# Side-chain replacements in an antibody against a FluMu domain protein

The target is the Mu-like prophage FluMu N-terminal domain-containing protein of Sphingomonas: MKIITLAAPTVVNSNPHIRTGGELRYPSEGPLTVSDDEAKRLKDNNLLDGDPENVPDANPNADLVGLKPAELKVIALKEGAPLNDATKADDMIAAIVAHRSKEA

The starting binder is an antibody Fv: VH: EVQLVESGGDLVKPGGSLKLSCAASGFSFRYWWMSWVRQTPDKRLEWVATIGPDDDDTYYPDTVKGRFTISRDNAKNTLYLQMSSLKSEDTAMYYCTRLLITYNDPLRLFNYWGQGTSVTVSS VL: NIMMTQSPSSLAVSAGEKVTMNCKSSQSLLDSDYYVNYLAWYQQKPGQSPKLLIYWASTRYSGVPDRFTGSGSGTDFTLTISSVQTEDLAVYYCHQFYDGLLHTFGGGTKLEIK

This is the structural model for those sequences.
Amino acid sequence: MKIITLAAPTVVNSNPHIRTGGELRYPSEGPLTVSDDEAKRLKDNNLLDGDPENVPDANPNADLVGLKPAELKVIALKEGAPLNDATKADDMIAAIVAHRSKEA
Amino acid sequence: EVQLVESGGDLVKPGGSLKLSCAASGFSFRYWWMSWVRQTPDKRLEWVATIGPDDDDTYYPDTVKGRFTISRDNAKNTLYLQMSSLKSEDTAMYYCTRLLITYNDPLRLFNYWGQGTSVTVSS
Amino acid sequence: NIMMTQSPSSLAVSAGEKVTMNCKSSQSLLDSDYYVNYLAWYQQKPGQSPKLLIYWASTRYSGVPDRFTGSGSGTDFTLTISSVQTEDLAVYYCHQFYDGLLHTFGGGTKLEIK
Repeated sequence: MKIITLAAPTVVNSNPHIRTGGELRYPSEGPLTVSDDEAKRLKDNNLLDGDPENVPDANPNADLVGLKPAELKVIALKEGAPLNDATKADDMIAAIVAHRSKEA
Repeated sequence: EVQLVESGGDLVKPGGSLKLSCAASGFSFRYWWMSWVRQTPDKRLEWVATIGPDDDDTYYPDTVKGRFTISRDNAKNTLYLQMSSLKSEDTAMYYCTRLLITYNDPLRLFNYWGQGTSVTVSS
Repeated sequence: NIMMTQSPSSLAVSAGEKVTMNCKSSQSLLDSDYYVNYLAWYQQKPGQSPKLLIYWASTRYSGVPDRFTGSGSGTDFTLTISSVQTEDLAVYYCHQFYDGLLHTFGGGTKLEIK
């Protein structure tokens, strides 16, 4: 992932979980996080103000967004995350995040 | 290369005023959020002010609200902290910081710090 | 306001040893929209300004050695140094950024090398 600042208004794909497309963004909106490929595309087209800065990883839990309890149970089972009888999505997500966030 | 260089720290008496400056270079200053963070003699860190790209986006903790004013001059790439009604508990090293805020990811991080300027409030 | 408590306040270890330090928040820092913890760790070496080490509780910032590991979620967080180097002599601070732009730091943990 990269942090970028725009030099001019342009279409930017700023969601790493959405394939193609994007939304019109303005320099006055401030810095953005984008994929390495999107940063390169914008730089190659002279649409950046300055060089991209490194941010090592995207949101590590973005795959959990919008999932229902049945889908979360599948992830927890695959990853070995204990759900401790959680039944609500938020409680399951908290358990999965806690498992991912413990020291390996 | 991102650089933040603070200046204007001094010895002042209680009730006095002081204006700190921070010269910024190596990034698009006008589009970045900026902050002041201070370190007291006991080494505790305390956030004291934040300003957005627009001058009207200012934020303060209750400990300094009404006494401190953060401002910026985008033409000079300079951040300011006007301090008034100074107290002994305002004695600290004052750091200029670049606050990484992005609208598409939940980041609010002090990712670059200057070397600091020392403020002493003493009789 | 969210209170941040660090422990221990100081510790001393030999080079090569594993070090663990803790940070506890008065409320959960886990975001309900992005599912990240709004917690960062900073390192301040003697005579230097703080440097960002870790964000989102467990994500290393650019250039941070892999011996530094953040862990925990919700209210309880840990910074671990797997094999302490002499250059790791510093004070380590946790930082919450959950409460909008109301930033709070822990009191710090001073790491000394015997």

Numbering is sequential along each chain. Binder residues carry the label VH or VL, and unlabelled residues belong to the target. All structures and binding outcomes here are computed, not measured.

VH covers a hydrophobic patch formed by target Ile3, Pro31 and Leu32, and reaches the acidic Asp49 and Glu53. VL follows the target loop from Val55 to Asn61 and meets helical residues including Leu64 and Ile93. Each mutant is built on and compared with the current lead, initially the starting Fv.

## VH Tyr31Thr + VL Tyr34Phe + VL Gly100Phe

If these replacements are applied, binding is predicted to go up. VH Thr31 still touches Thr5 but gives up Pro27 and Ser28, while neighbouring VH Arg30 gains a salt bridge to Asp49 and a hydrogen bond to the Ala7 backbone. VL Phe34 keeps its backbone bond to Asn59, and VL position 100 makes no lasting contact in either form. The credit cannot be divided, and all three enter the current lead.

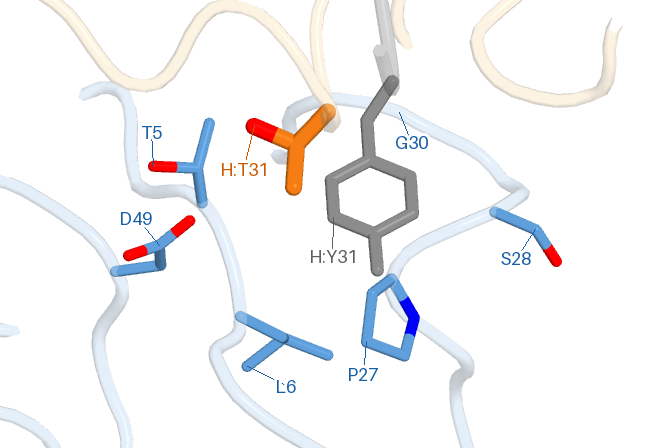
VH Tyr31Thr near target Thr5, Pro27 and Ser28, with the old side chain gray, the new one orange and target residues blue. In every panel, a dashed line is a polar contact in that particular model; a bond that most other predictions lack is treated as absent in the text.

## VH Leu99Phe

For VH Leu99Phe, the predicted direction of binding is upward. Neither side chain engages the target, so the effect is probably indirect, perhaps through the shape of CDR-H3. VH Pro106 takes over from VL Val36 against Asn59, and VL Tyr61 meets Pro56, although VH Asp105 loses its hydrogen bond to Thr33. The replacement is kept.

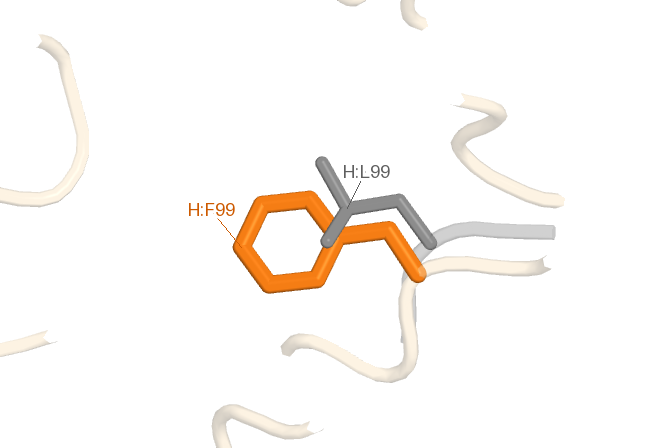
VH Leu99Phe, with no target residue near enough to draw.

## VH Pro106Thr

Introduced into the current lead, VH Pro106Thr compromises predicted affinity. Proline rests against Asn59, whereas threonine finds no steady partner, and VL Tyr61 leaves Pro56. The rigid ring may help hold the loop in place. Proline stays.

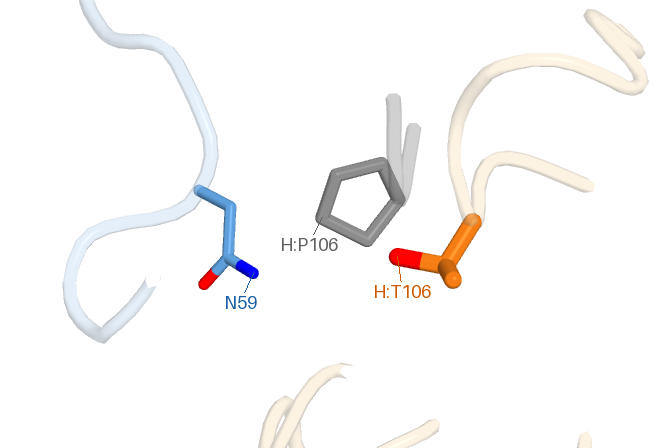
VH Pro106Thr beside target Asn59.

## VL Ser58Gln

With VL Ser58Gln, the modelled complex seems just as tightly bound. This CDR-L2 serine only grazes Ser101. The longer glutamine lies against it to no evident benefit and is not adopted.

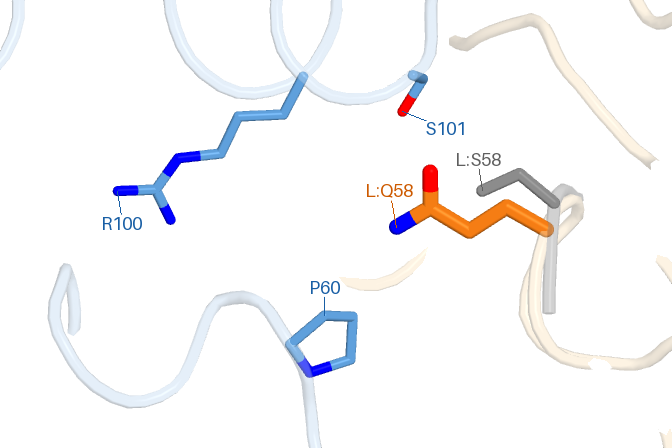
VL Ser58Gln near target Pro60, Arg100 and Ser101.

## VH Arg30Lys + VH Thr102Leu

If this pair is applied, binding is expected to stay flat. VH Lys30 keeps the positive charge but loses arginine's bonds to Ala7 and Asp49. VH Leu102 adds Ile3 to threonine's contacts with Pro31 and Leu32. A loss and a gain may cancel, though neither is tested alone. The current lead stands.

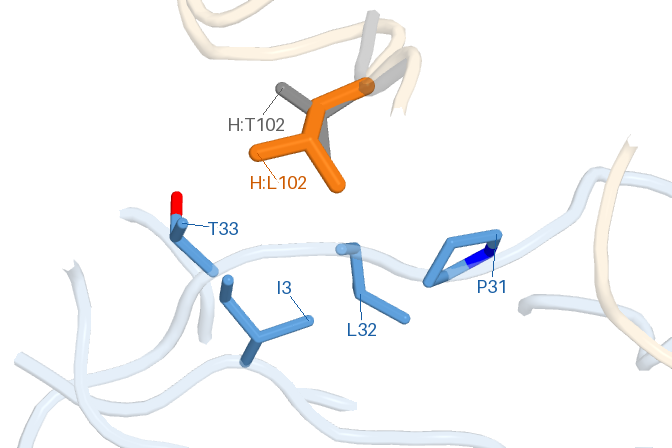
VH Thr102Leu among target Ile3, Pro31 and Leu32.

## VL Ser58Phe

For VL Ser58Phe, predicted binding moves in neither direction. The ring reaches Pro60 as well as Ser101, yet does no more for binding than glutamine does. Extra contact here appears to matter little, and serine remains.

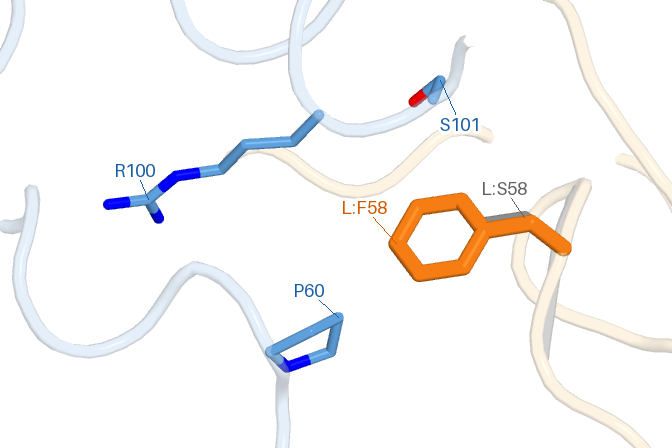
VL Ser58Phe near target Pro60, Arg100 and Ser101.

## VH Phe27Leu + VH Tyr103Leu + VL Tyr61Phe

Introduced together, these replacements lower computed affinity. VH Leu27 trades a glancing contact with Glu53 for packing against Gly50. VH Leu103 leaves Arg25 and Leu32 for Glu29, and VL Phe61 loses Pro56. VH Trp32 also slips off Ile3 and Thr5, suggesting a disturbed CDR-H1, but no single replacement can be blamed. None is kept.

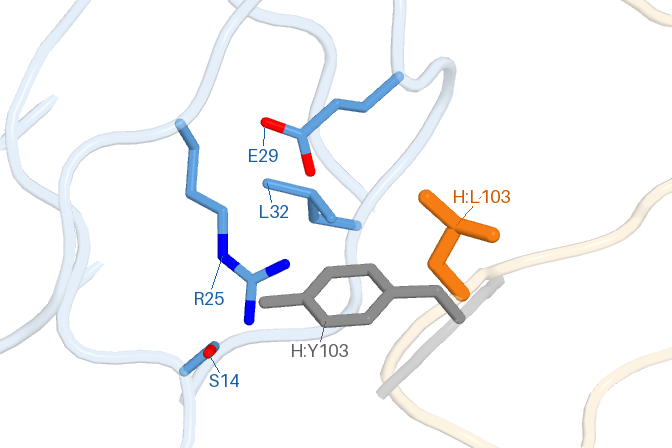
VH Tyr103Leu near target Arg25, Glu29 and Leu32.

## VH Tyr103Phe

With VH Tyr103Phe, the modelled complex seems more tightly bound. Removing the hydroxyl ends the hydrogen bond to Arg25, and the ring leaves Arg25 and Leu32, merely brushing Glu29. The benefit may arise elsewhere: VH Trp33 bonds to the Glu29 backbone, VH Asn104 settles against Ser14, and VL Leu30 reaches Val97. This mutant becomes the current lead.

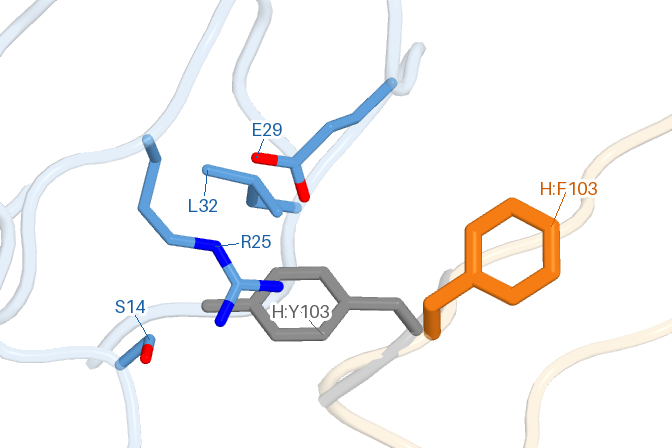
VH Tyr103Phe near target Ser14, Arg25, Glu29 and Leu32.

## VH Leu100Tyr + VL Phe34Trp

If these two are applied, binding is predicted to fall sharply. VH Tyr100 keeps Ile3 and adds Pro56, and VL Trp34 preserves the backbone bond to Asn59. However, VH Pro106 loses Asn59 and VH Leu107 loses Ile3. The larger side chains may crowd CDR-H3, though the contacts hardly explain so large a drop. Both are discarded.

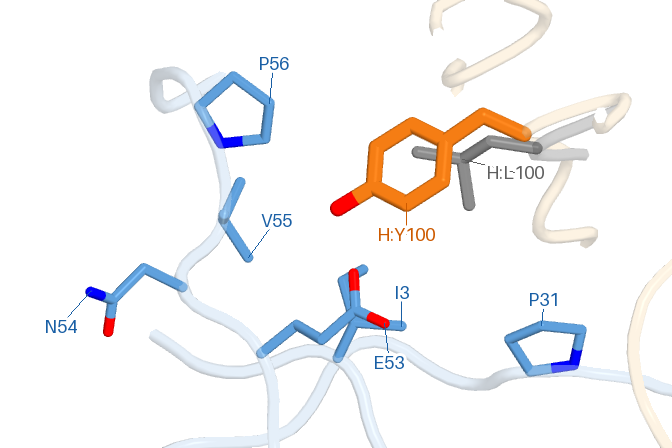
VH Leu100Tyr near target Ile3, Pro31 and Pro56.

## VH Phe27Asp + VH Phe103His + VL Thr59Asn

For this trio, the predicted direction is steeply downward. VH Asp27 loses the faint contact with Glu53, VH His103 remains peripheral, and VL Asn59 exchanges packing against Asp57 for a bond to the Ala58 backbone. Meanwhile, VH Ser28 releases Asp49, and VH Arg30 loses its bond to Ala7. A new carboxylate near an acidic surface is a plausible cause, but it is not isolated. The current lead is unchanged.

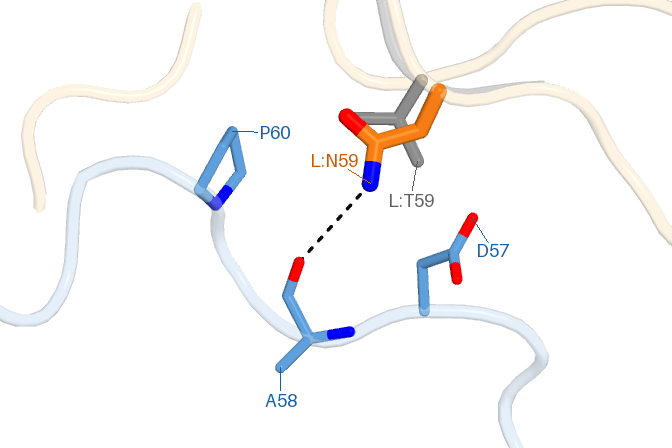
VL Thr59Asn beside target Asp57, Ala58 and Pro60.

## VH Pro53Gly + VL Arg60Gln

Introduced into the current lead, this pair improves predicted affinity. In CDR-H2, proline presses against Ser28, whereas glycine only skims Ser28 and Gly30. VL position 60 grazes Asp57 before and after. Elsewhere, VL Lys18 gains a salt bridge to Glu103, VL Tyr55 bonds to Asp57, and VH Thr31 shifts from Thr5 to Pro27, while VH Trp33 loses its bond to Glu29. The Fv may be seated a little differently. Both replacements are carried forward.

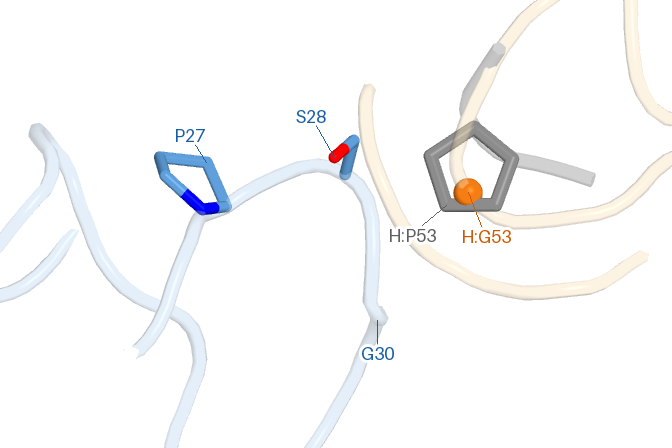
VH Pro53Gly near target Pro27, Ser28 and Gly30.

## VH Asp54Glu + VH Thr102Val

With these replacements, the modelled complex seems more loosely bound. VH Glu54 lies against Ser28, which aspartate scarcely reaches, and VH Val102 retains Pro31 and Leu32. The contacts do not explain the decline, and neither replacement is kept.

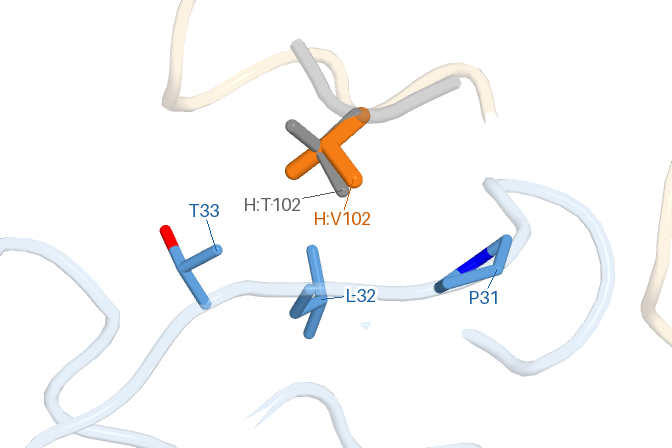
VH Thr102Val beside target Pro31, Leu32 and Thr33.

## VH Thr102Ala

If VH Thr102Ala is applied, binding is expected to go down. Alanine loses Leu32 and only brushes Pro31 and Thr33, so it is probably too small to cover this hydrophobic patch. Threonine is retained.

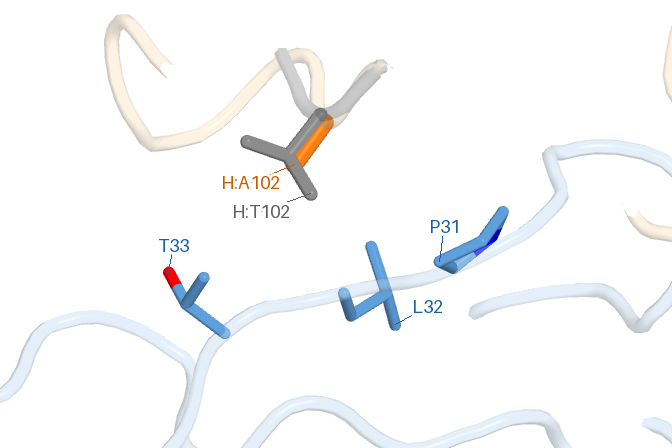
VH Thr102Ala beside target Pro31, Leu32 and Thr33.

## VH Trp32Leu + VL Tyr35His

For this pair, computed binding moves downward. VH Trp32 spans Ile3, Thr5, Pro31 and Glu53, but leucine reaches only Pro31. VL His35 keeps tyrosine's backbone bond to Asn61 and its contacts with Leu64, Val65 and Ile93. Losing the broad indole may be the main cost, although polar histidine could also suit its aliphatic neighbours less well. Both are dropped.

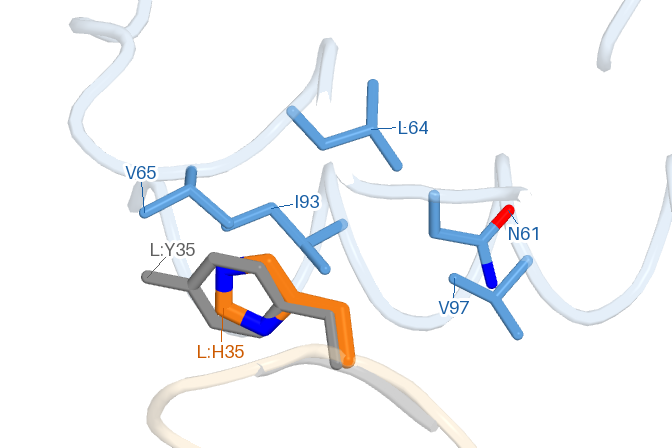
VL Tyr35His among target Asn61, Leu64, Val65 and Ile93.

## The final design

The best design carries VH Tyr31Thr + Pro53Gly + Leu99Phe + Tyr103Phe and VL Tyr34Phe + Arg60Gln + Gly100Phe. It is predicted to bind far better than the starting Fv, with a confidently modelled interface.

Its sequences are: VH: EVQLVESGGDLVKPGGSLKLSCAASGFSFRTWWMSWVRQTPDKRLEWVATIGGDDDDTYYPDTVKGRFTISRDNAKNTLYLQMSSLKSEDTAMYYCTRFLITFNDPLRLFNYWGQGTSVTVSS VL: NIMMTQSPSSLAVSAGEKVTMNCKSSQSLLDSDFYVNYLAWYQQKPGQSPKLLIYWASTQYSGVPDRFTGSGSGTDFTLTISSVQTEDLAVYYCHQFYDFLLHTFGGGTKLEIK

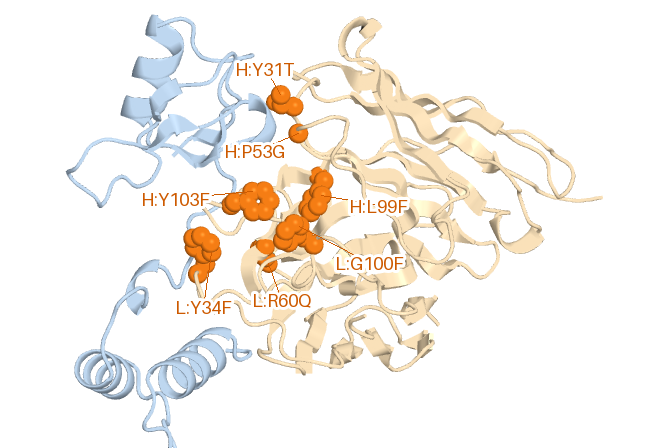
The final complex, with the target pale blue, the binder pale orange and side chains that differ from the start as orange spheres.

## What this target wants from a binder

The predictions favor hydrophobic cover over Ile3, Pro31 and Leu32, supplied by a broad aromatic at VH 32, leucines at VH 100 and 107, and threonine at VH 102. The acidic Asp49 and Glu53 pair with hydrogen-bond donors and positive charges at VH Ser28, Arg30 and Arg98. VH Pro106 and the aromatic VL Tyr55, Trp56 and Tyr61 line the target loop, while VL Tyr35 covers target Leu64, Val65 and Ile93.

Phenylalanine is favored at VH 99 and 103 despite little direct contact, whereas added contact at VL 58 brings no predicted gain. The models argue against alanine at VH 102 and threonine at VH 106. Less certainly, because the evidence comes from combined replacements, they disfavor an acid at VH 27, a smaller residue at VH 32, and added bulk at VH 100 and VL 34.